# Reading a minibinder interface, one mutant at a time

The target is an ABM domain-containing protein from Bacteroidia: MGLILAPLKKEKVDAWKDWAKSFSGEQSQAFNEFNKKHGLTRHDAWLAETPDGPVVVVLHEGPGADNFMQSVAAADGPFENSFKEKVLEFHDMDISAPPPGPAPVKMISSD

The starting design is a 94-residue minibinder: MSLRERIREKARRLMARGWSGQSSNGVNDFDSAEARRRYAASPDGRRAVAAVKRAVEAVERGEPDAFERLERALDRAPYISFLSYRKLRRILRQ

Predicted complex (target, then binder):
């Protein structure tokens, strides 16, 4: 399981929403295949508005979740490259680089 | 393994390494991930990443010894940028 907090550039919020909506529309099959390829049984994203600006919160579940970002970074398919380009555009994040801070730590689990 | 094959494999491993040890489950290798994060943010780490970018561009231009310089740059770098990796993969397919 993976939880990611990705600050989003304020001027990119509307574009991010359109991109996110495409995964329920014209890109839904590609998104599902992408998730299966990289071992995800759940790939959810929330847009959170905070005093410090918008943040995208991403949840990954499945047998590949702990390695999802590494798996996508290493892949060279057209959907993966488009995904990496959007992550760079929206979050100023090169998926190959170490993230700027540690992952959130799970402190309470009902499992 | 040939020089080109070594370069391909080293670059692939760097592409995947940035997020290693970053699971939200608090799993293994946390201190190593922290060290990689600090190095990547440091002036030396940034110079090493820039050196990989320049070496990939030198390979693209056909400069002498460019592949050897690229291998050495990859050995020092904390990661290879997504855009540099894509360019390298295109070059190596030819």
């Amino acid at each position: 399981m993976g939880l990611i907090l990705a600050p989003l550039k304020k001027e990119k919020v509307d574009a991010w929403k359109d991109w996110a909506k495409s995964f329920s529309g014209e890109q839904s099959q590609a998104f599902n295949e992408f998730n299966k390829k990289h071992g995800l049984t759940r790939h959810d994203a929330w847009l959170a508005e905070t005093p410090d600006g918008p943040v995208v919160v991403v949840l990954h579940e499945g047998p590949g979740a702990d390695n999802f970002m590494q798996s996508v970074a290493a892949a060279d398919g057209p959907f993966e490259n488009s995904f990496k380009e959007k992550v760079l555009e929206f979050h100023d994040m090169d998926i190959s680089a170490p993230p700027p801070g540690p992952a959130p730590v799970k402190m309470i689990s009902s499992d | 393994m040939s020089l080109r094959e070594r370069i391909r494999e080293k670059a692939r491993r760097l592409m995947a390494r940035g997020w290693s040890g970053q699971s939200s489950n608090g799993v293994n290798d946390f201190d190593s991930a922290e060290a990689r994060r600090r190095y990547a943010a440091s002036p030396d780490g940034r110079r090493a990443v820039a050196a990989v970018k320049r070496a990939v561009e030198a390979v693209e231009r056909g400069e002498p010894d460019a592949f050897e310089r690229l291998e050495r740059a990859l050995d020092r770098a904390p990661y290879i940028s997504f855009l540099s990796y894509r360019k390298l993969r295109r070059i190596l397919r030819q």

The site spans the target's helical residues from Met69 to Leu88, Ile4 on a strand, and a proline-rich loop from Met93 to Pro102. The binder's Trp19 lies among largely nonpolar side chains, its helix 2 meets the prolines, and its helix 5 faces the target's acidic Asp76 and Glu85.

All structures and binding effects here are model predictions, and experiments might show otherwise. Each mutant is made from, and compared with, the best design so far, called the reference. Residues belong to the binder unless marked as the target's.

## Mutant 1

The replacements are glutamine 22 to tryptophan and phenylalanine 82 to tyrosine. Gln22, in a loop, has no steady target contact; Phe82, in helix 5, rests against target Lys84 and Glu85. What is the verdict?

Prediction: Neutral. Trp22 reaches target Ile4, Pro99 and Gly101 through Pro104, while Tyr82 adds a hydrogen bond to target Glu85. The extra contacts bring no clear gain, so the reference stays.

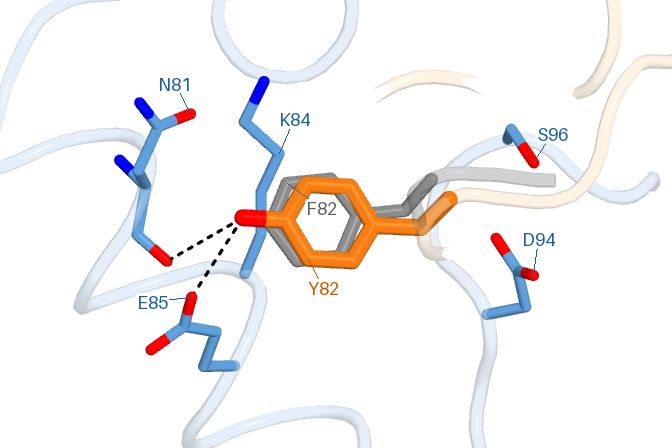
Phenylalanine 82 to tyrosine near target Lys84, Glu85 and Asp94, with the old side chain gray, the new orange and target residues blue. These views use one predicted model apiece and draw its polar contacts as dashes; only those that persist from model to model count as bonds in the text.

## Mutant 2

Loop residue Ser24 has no lasting target contact. True or false: serine 24 to methionine would favor binding.

Prediction: False; it would disfavor binding. The mutant cannot be placed reliably on the target, and the contacts do not explain why.

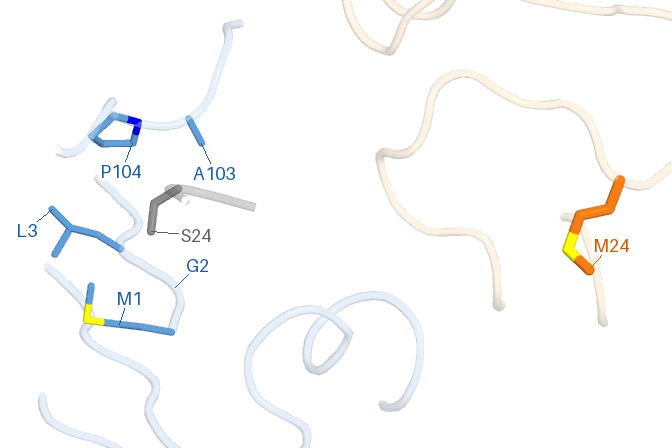
Serine 24 to methionine, overlaid on the earlier pose, near target Met1, Leu3 and Pro104.

## Mutant 3

Ala40, in helix 2, sits against target Pro98. How does alanine 40 to methionine affect recognition of the target?

Prediction: Recognition suffers greatly. No dependable binding arrangement emerges. Alanine's methyl group probably fills a gap too tight for a long side chain.

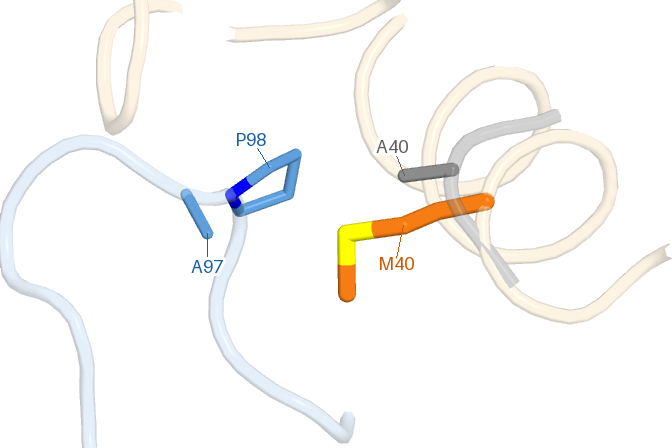
Alanine 40 to methionine beside target Ala97 and Pro98.

## Mutant 4

The same contact with target Pro98 is at stake in alanine 40 to arginine. Is binding diminished?

Prediction: Yes, severely, and the complex is again uncertain. Since both a nonpolar and a charged replacement fare badly, size is the likely problem.

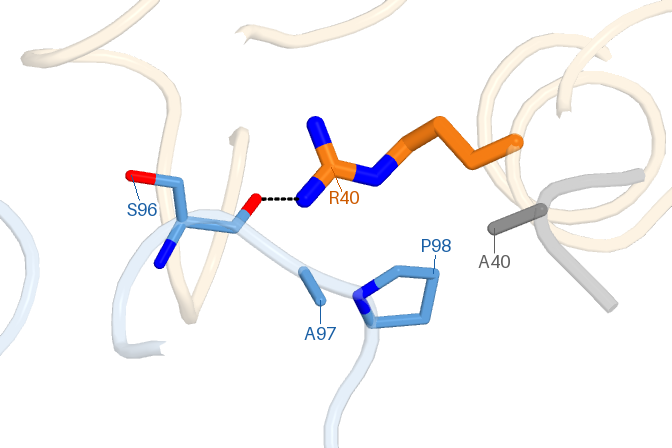
Alanine 40 to arginine beside target Ser96, Ala97 and Pro98.

## Mutant 5

Arg86, in helix 5, touches target Asn81 and forms a salt bridge with target Glu85. Does the arginine 86 to glutamine mutant bind more tightly?

Prediction: No, binding is essentially unchanged, and the reference stays. Gln86 only grazes those residues, suggesting that this design can spare the salt bridge.

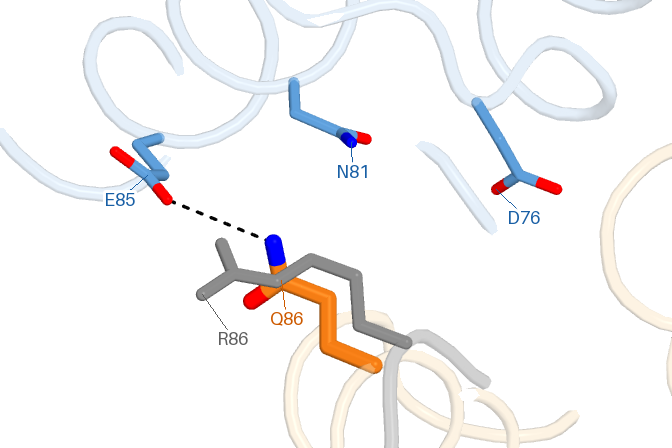
Arginine 86 to glutamine near target Asp76, Asn81 and Glu85.

## Mutant 6

Helix 5 receives phenylalanine 82 to isoleucine and tyrosine 85 to phenylalanine. Phe82 lies against target Lys84 and Glu85, and Tyr85 brushes target Ala74. What is the verdict?

Prediction: Strongly detrimental. The binder's placement becomes unreliable. Branched isoleucine may be a poor substitute for a flat ring, but the two effects cannot be separated.

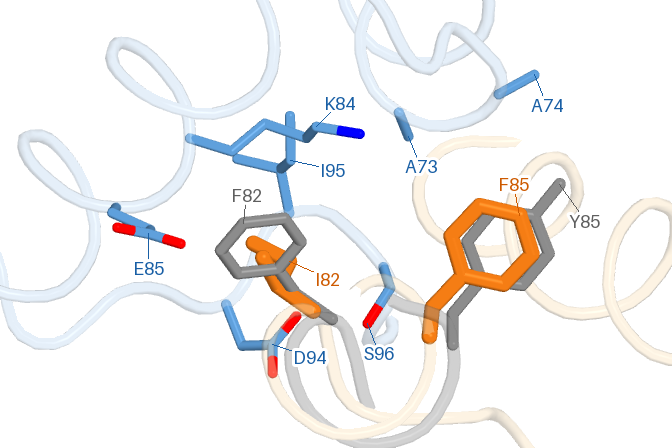
Phenylalanine 82 to isoleucine and tyrosine 85 to phenylalanine near target Ala74, Lys84 and Glu85.

## Mutant 7

Arg86 still meets target Asn81 and Glu85. True or false: arginine 86 to glycine would favor binding.

Prediction: False; it would strongly disfavor binding, with no trustworthy complex. Because glutamine is tolerated, lost charge alone is an unlikely cause. Glycine removes the whole side chain and may loosen the helix.

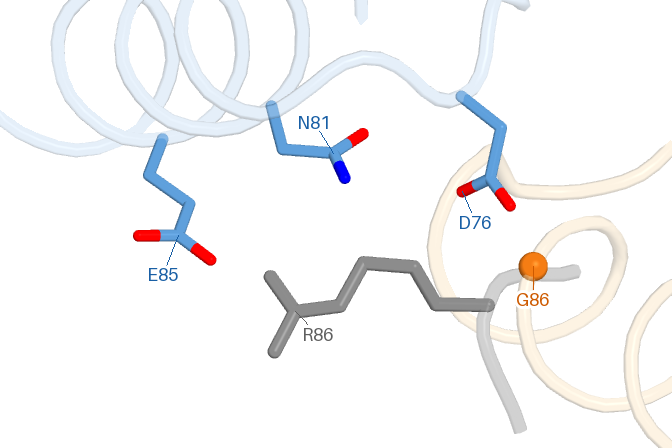
Arginine 86 to glycine near target Asp76, Asn81 and Glu85.

## Mutant 8

Loop residue Asn25 makes no regular target contact. What does asparagine 25 to aspartate do to recognition?

Prediction: Recognition looks essentially the same, and the reference stays. Asp25 gains a hydrogen bond to the backbone of target Met1 and a salt bridge with target Lys106. It also approaches target Asp66, so repulsion may offset the gains.

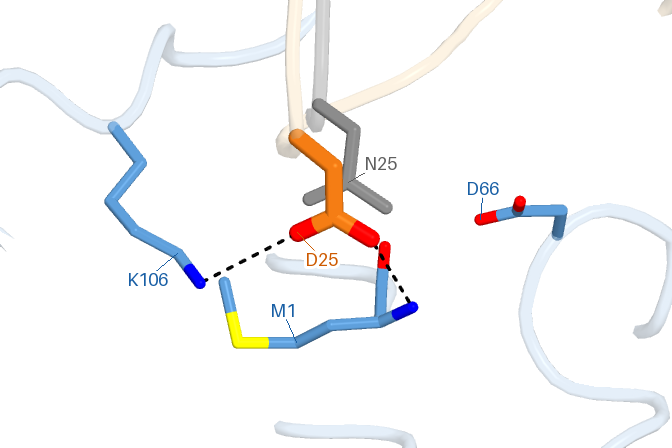
Asparagine 25 to aspartate among target Met1, Asp66 and Lys106.

## Mutant 9

Ser23, in the same loop, has no steady contact with the target. Is binding diminished by serine 23 to proline?

Prediction: No; it is greatly enhanced, and this mutant becomes the reference. Pro23 makes no steady contact either, so direct interactions cannot explain the gain. Proline restricts the backbone and may hold the loop carrying Trp19 in a useful shape.

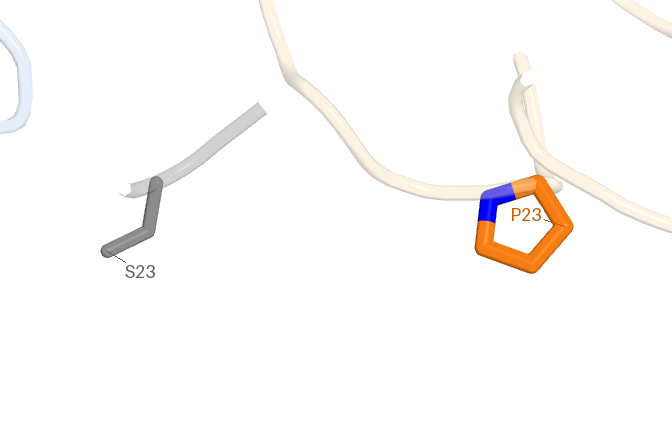
Serine 23 to proline, with the old binder overlaid on the new pose and no target residue close enough to draw.

## Mutant 10

The replacements are glycine 18 to isoleucine, in helix 1, and serine 20 to glutamine, in the adjoining loop. Gly18 skims target Ser96 through Pro99; Ser20 skims target Gln70 and Pro99. Is binding tighter?

Prediction: No; it is much weaker, and the binder finds no convincing position. Added bulk on either side of Trp19 may crowd the target, though either replacement could be responsible.

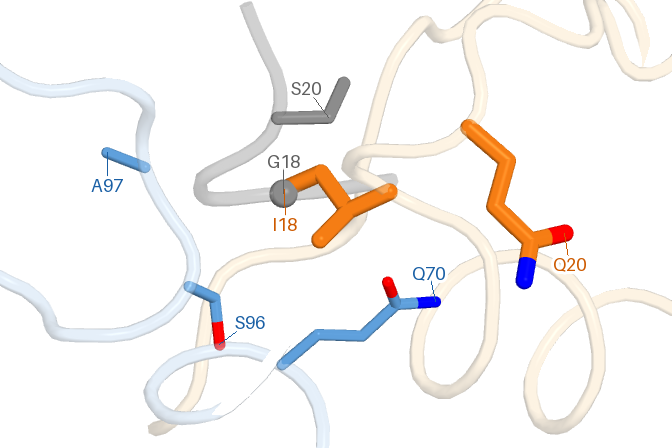
Glycine 18 to isoleucine and serine 20 to glutamine near target Gln70, Ser96 and Ala97.

## Mutant 11

Trp19 nestles among target Ile4, Met69, Gln70, Met93, Ile95, Pro99 and Pro100. What is the verdict on tryptophan 19 to histidine?

Prediction: Detrimental. Of those partners, His19 keeps only Met69 and Pro99, while adding a hydrogen bond to the backbone of target Ala97. The smaller, more polar ring probably leaves this hydrophobic patch underfilled.

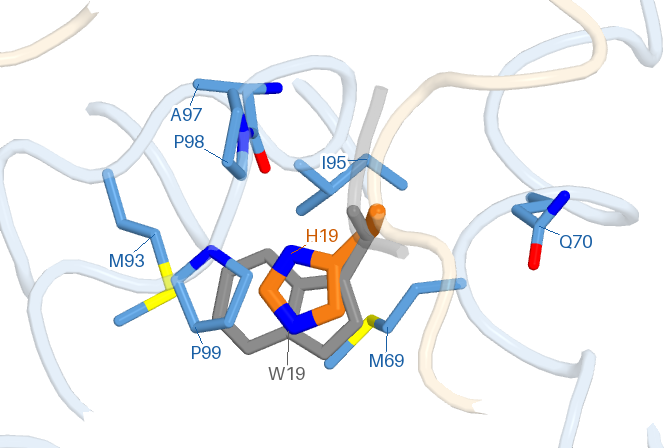
Tryptophan 19 to histidine among target Met69, Met93, Ile95 and Pro99.

## Mutant 12

Neither Arg12, in helix 1, nor Leu83, in helix 5, steadily touches the target. True or false: arginine 12 to lysine with leucine 83 to arginine would favor binding.

Prediction: True. This mutant, which retains Pro23, becomes the reference. Arg83 forms a salt bridge with target Glu85, while Lys12 has no steady contact. The new charge pair is a plausible cause, but neither replacement is tested alone.

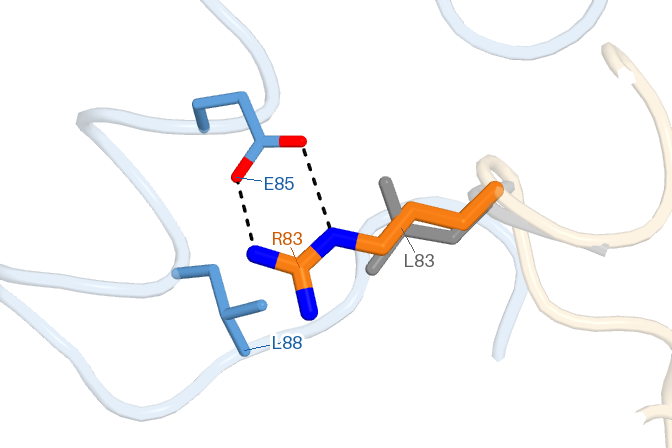
Leucine 83 to arginine near target Glu85 and Leu88.

## Mutant 13

Arg86 now touches target Asp76, hydrogen-bonds to target Asn81 and pairs with target Glu85. How does arginine 86 to lysine affect recognition?

Prediction: Recognition suffers greatly. Lys86 merely touches target Asn81. Arginine's broad guanidinium group can join several partners in a way lysine apparently cannot. Glutamine's earlier tolerance suggests that this dependence varies with the surrounding design.

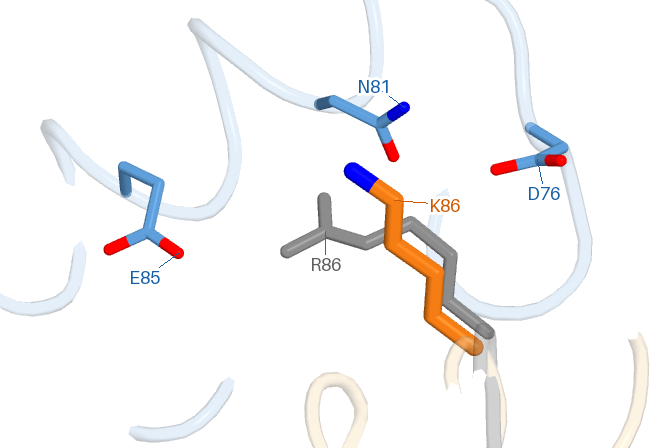
Arginine 86 to lysine near target Asp76, Asn81 and Glu85.

## Mutant 14

Arg37, in helix 2, lies along target Pro100, Gly101 and Pro102; loop residue Ile80 grazes target Ser96. Is binding diminished by arginine 37 to lysine with isoleucine 80 to glutamine?

Prediction: Yes, sharply, leaving the complex poorly defined. Lysine lacks arginine's flat end for covering prolines, and losing isoleucine could unsettle its loop. Either might contribute.

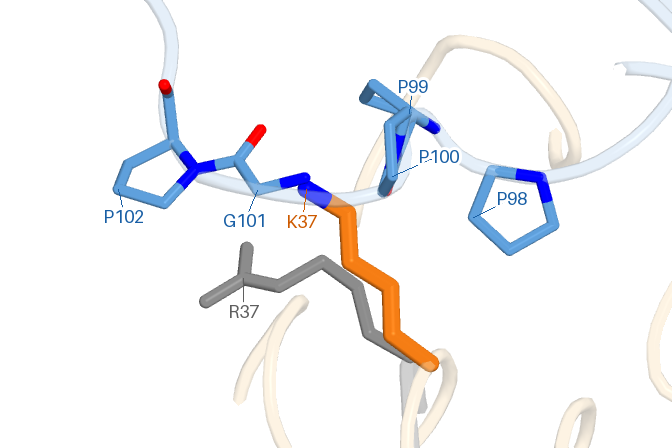
Arginine 37 to lysine, overlaid on the earlier pose, beside target Pro98 through Pro102.

## Mutant 15

Loop residue Ser81 lightly touches target Asp94 and Ser96. Does the serine 81 to tyrosine mutant bind more tightly?

Prediction: No; binding is far weaker, with no reliable placement. A bulky ring may obstruct the close approach that lets the backbone of Phe82 hydrogen-bond to those same target residues.

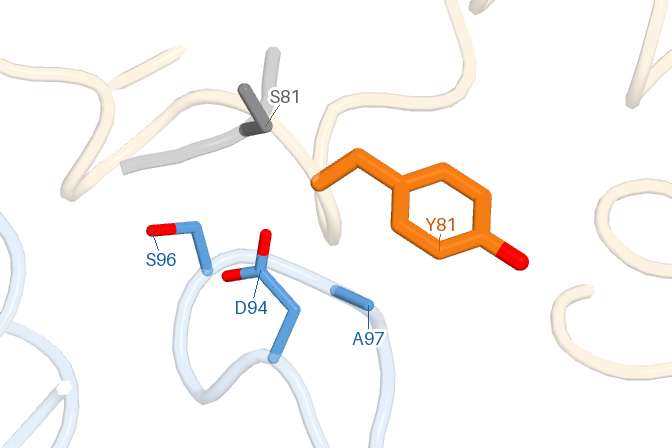
Serine 81 to tyrosine, overlaid on the earlier pose, near target Asp94, Ser96 and Ala97.

## Mutant 16

Arg37 covers target Pro100 through Pro102, and Arg86 engages target Asp76, Asn81 and Glu85. What is the verdict on arginine 37 to tyrosine with arginine 86 to alanine?

Prediction: Strongly detrimental. Tyr37 shifts to target Pro98 and Pro99, Ala86 has no steady partner, and Trp19 leaves target Ile4 and Met69. The disruption looks widespread and cannot be assigned to one replacement.

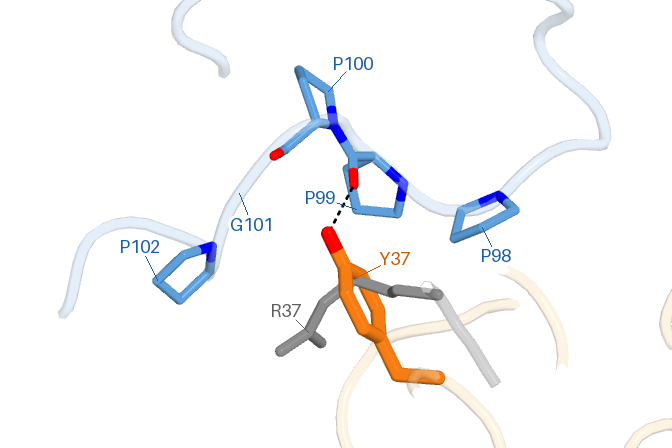
Arginine 37 to tyrosine beside target Pro98 through Pro102.

## Mutant 17

Ser20 brushes target Gln70, Pro98 and Pro99. True or false: serine 20 to alanine would favor binding.

Prediction: False; it would strongly disfavor binding. Ala20 still grazes target Gln70 and Pro99, while Trp19 loses target Pro100. These small changes hardly explain the drop; serine's hydroxyl may help shape the loop.

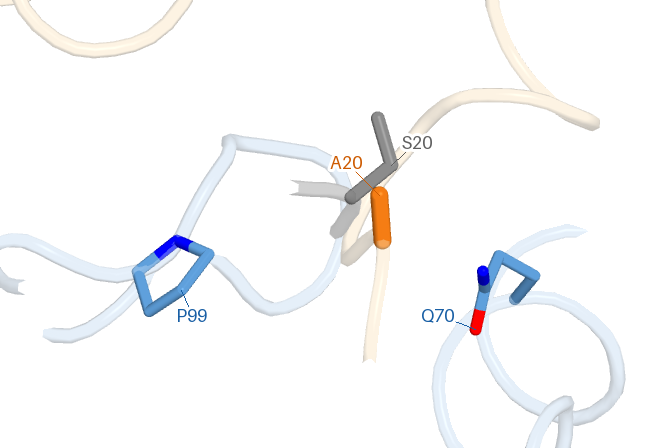
Serine 20 to alanine near target Gln70 and Pro99.

## Mutant 18

Arg36, in helix 2, leans on target Pro98, and Tyr85 on target Ala74. What happens to recognition with arginine 36 to alanine and tyrosine 85 to phenylalanine?

Prediction: Recognition suffers. Phe85 keeps its contact, but Ala36 scarcely reaches the proline. Trp19 loses target Pro100 and its backbone hydrogen bond to target Gln70. Reduced proline coverage may matter, though the missing hydroxyl could too.

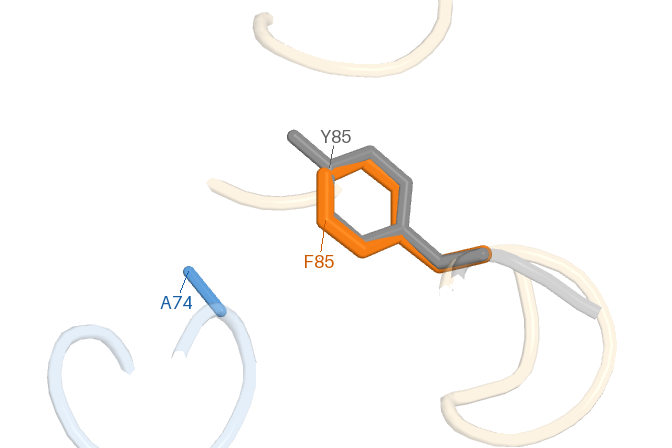
Tyrosine 85 to phenylalanine beside target Ala74.

## Mutant 19

Arg37 lines target Pro100 through Pro102, while Phe82 contacts target Lys84, Glu85, Leu88 and Asp94. Is binding diminished by arginine 37 to asparagine with phenylalanine 82 to tyrosine?

Prediction: Yes, greatly. Asn37 reaches only target Pro98, and Tyr82 loses target Leu88. New hydrogen bonds appear, but Met15 leaves target Ala73 and Ala74, and Trp19 leaves target Ile4. Tyr82 appears in the neutral mutant 1, which casts suspicion on the shorter Asn37 without isolating it.

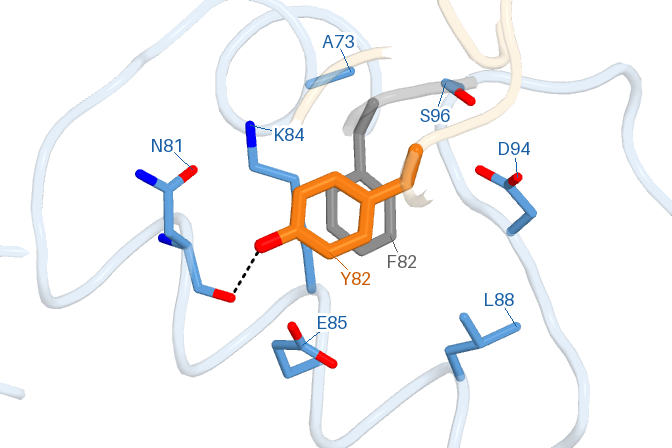
Phenylalanine 82 to tyrosine near target Asn81, Lys84, Glu85 and Leu88.

## The best design

Mutant 12 is the best overall: MSLRERIREKAKRLMARGWSGQPSNGVNDFDSAEARRRYAASPDGRRAVAAVKRAVEAVERGEPDAFERLERALDRAPYISFRSYRKLRRILRQ

It carries serine 23 to proline, arginine 12 to lysine and leucine 83 to arginine. Its interface is modelled with confidence, and it is predicted to bind far better than the starting design.

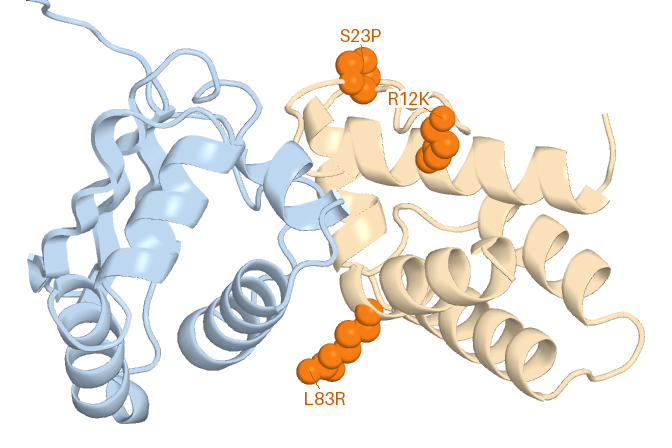
The final complex, with the target pale blue, the binder pale orange and side chains that differ from the start as orange spheres.

## What this target wants

The predictions favor a large hydrophobic ring at binder position 19, with tryptophan covering target Ile4, Met69, Met93 and Ile95, and Met15 nearby against target Ala73 and Ala74. In the loop, they favor serine at 20 and proline at 23, probably for shape.

Along the target's prolines, they favor small Ala40 amid the broader surfaces of Arg36, Arg37 and Tyr79. The evidence for these arginines comes from paired replacements, and Tyr79 is never varied. On helix 5, they favor an aromatic ring at 82 and arginines at 83 and 86 facing target Glu85, with the clearer support for Arg86.

The predictions disfavor bulk at 40 and 81, methionine at 24, and glycine or lysine at 86. Extra contacts at the edge of the site, or a matching charge alone, do not guarantee better predicted binding.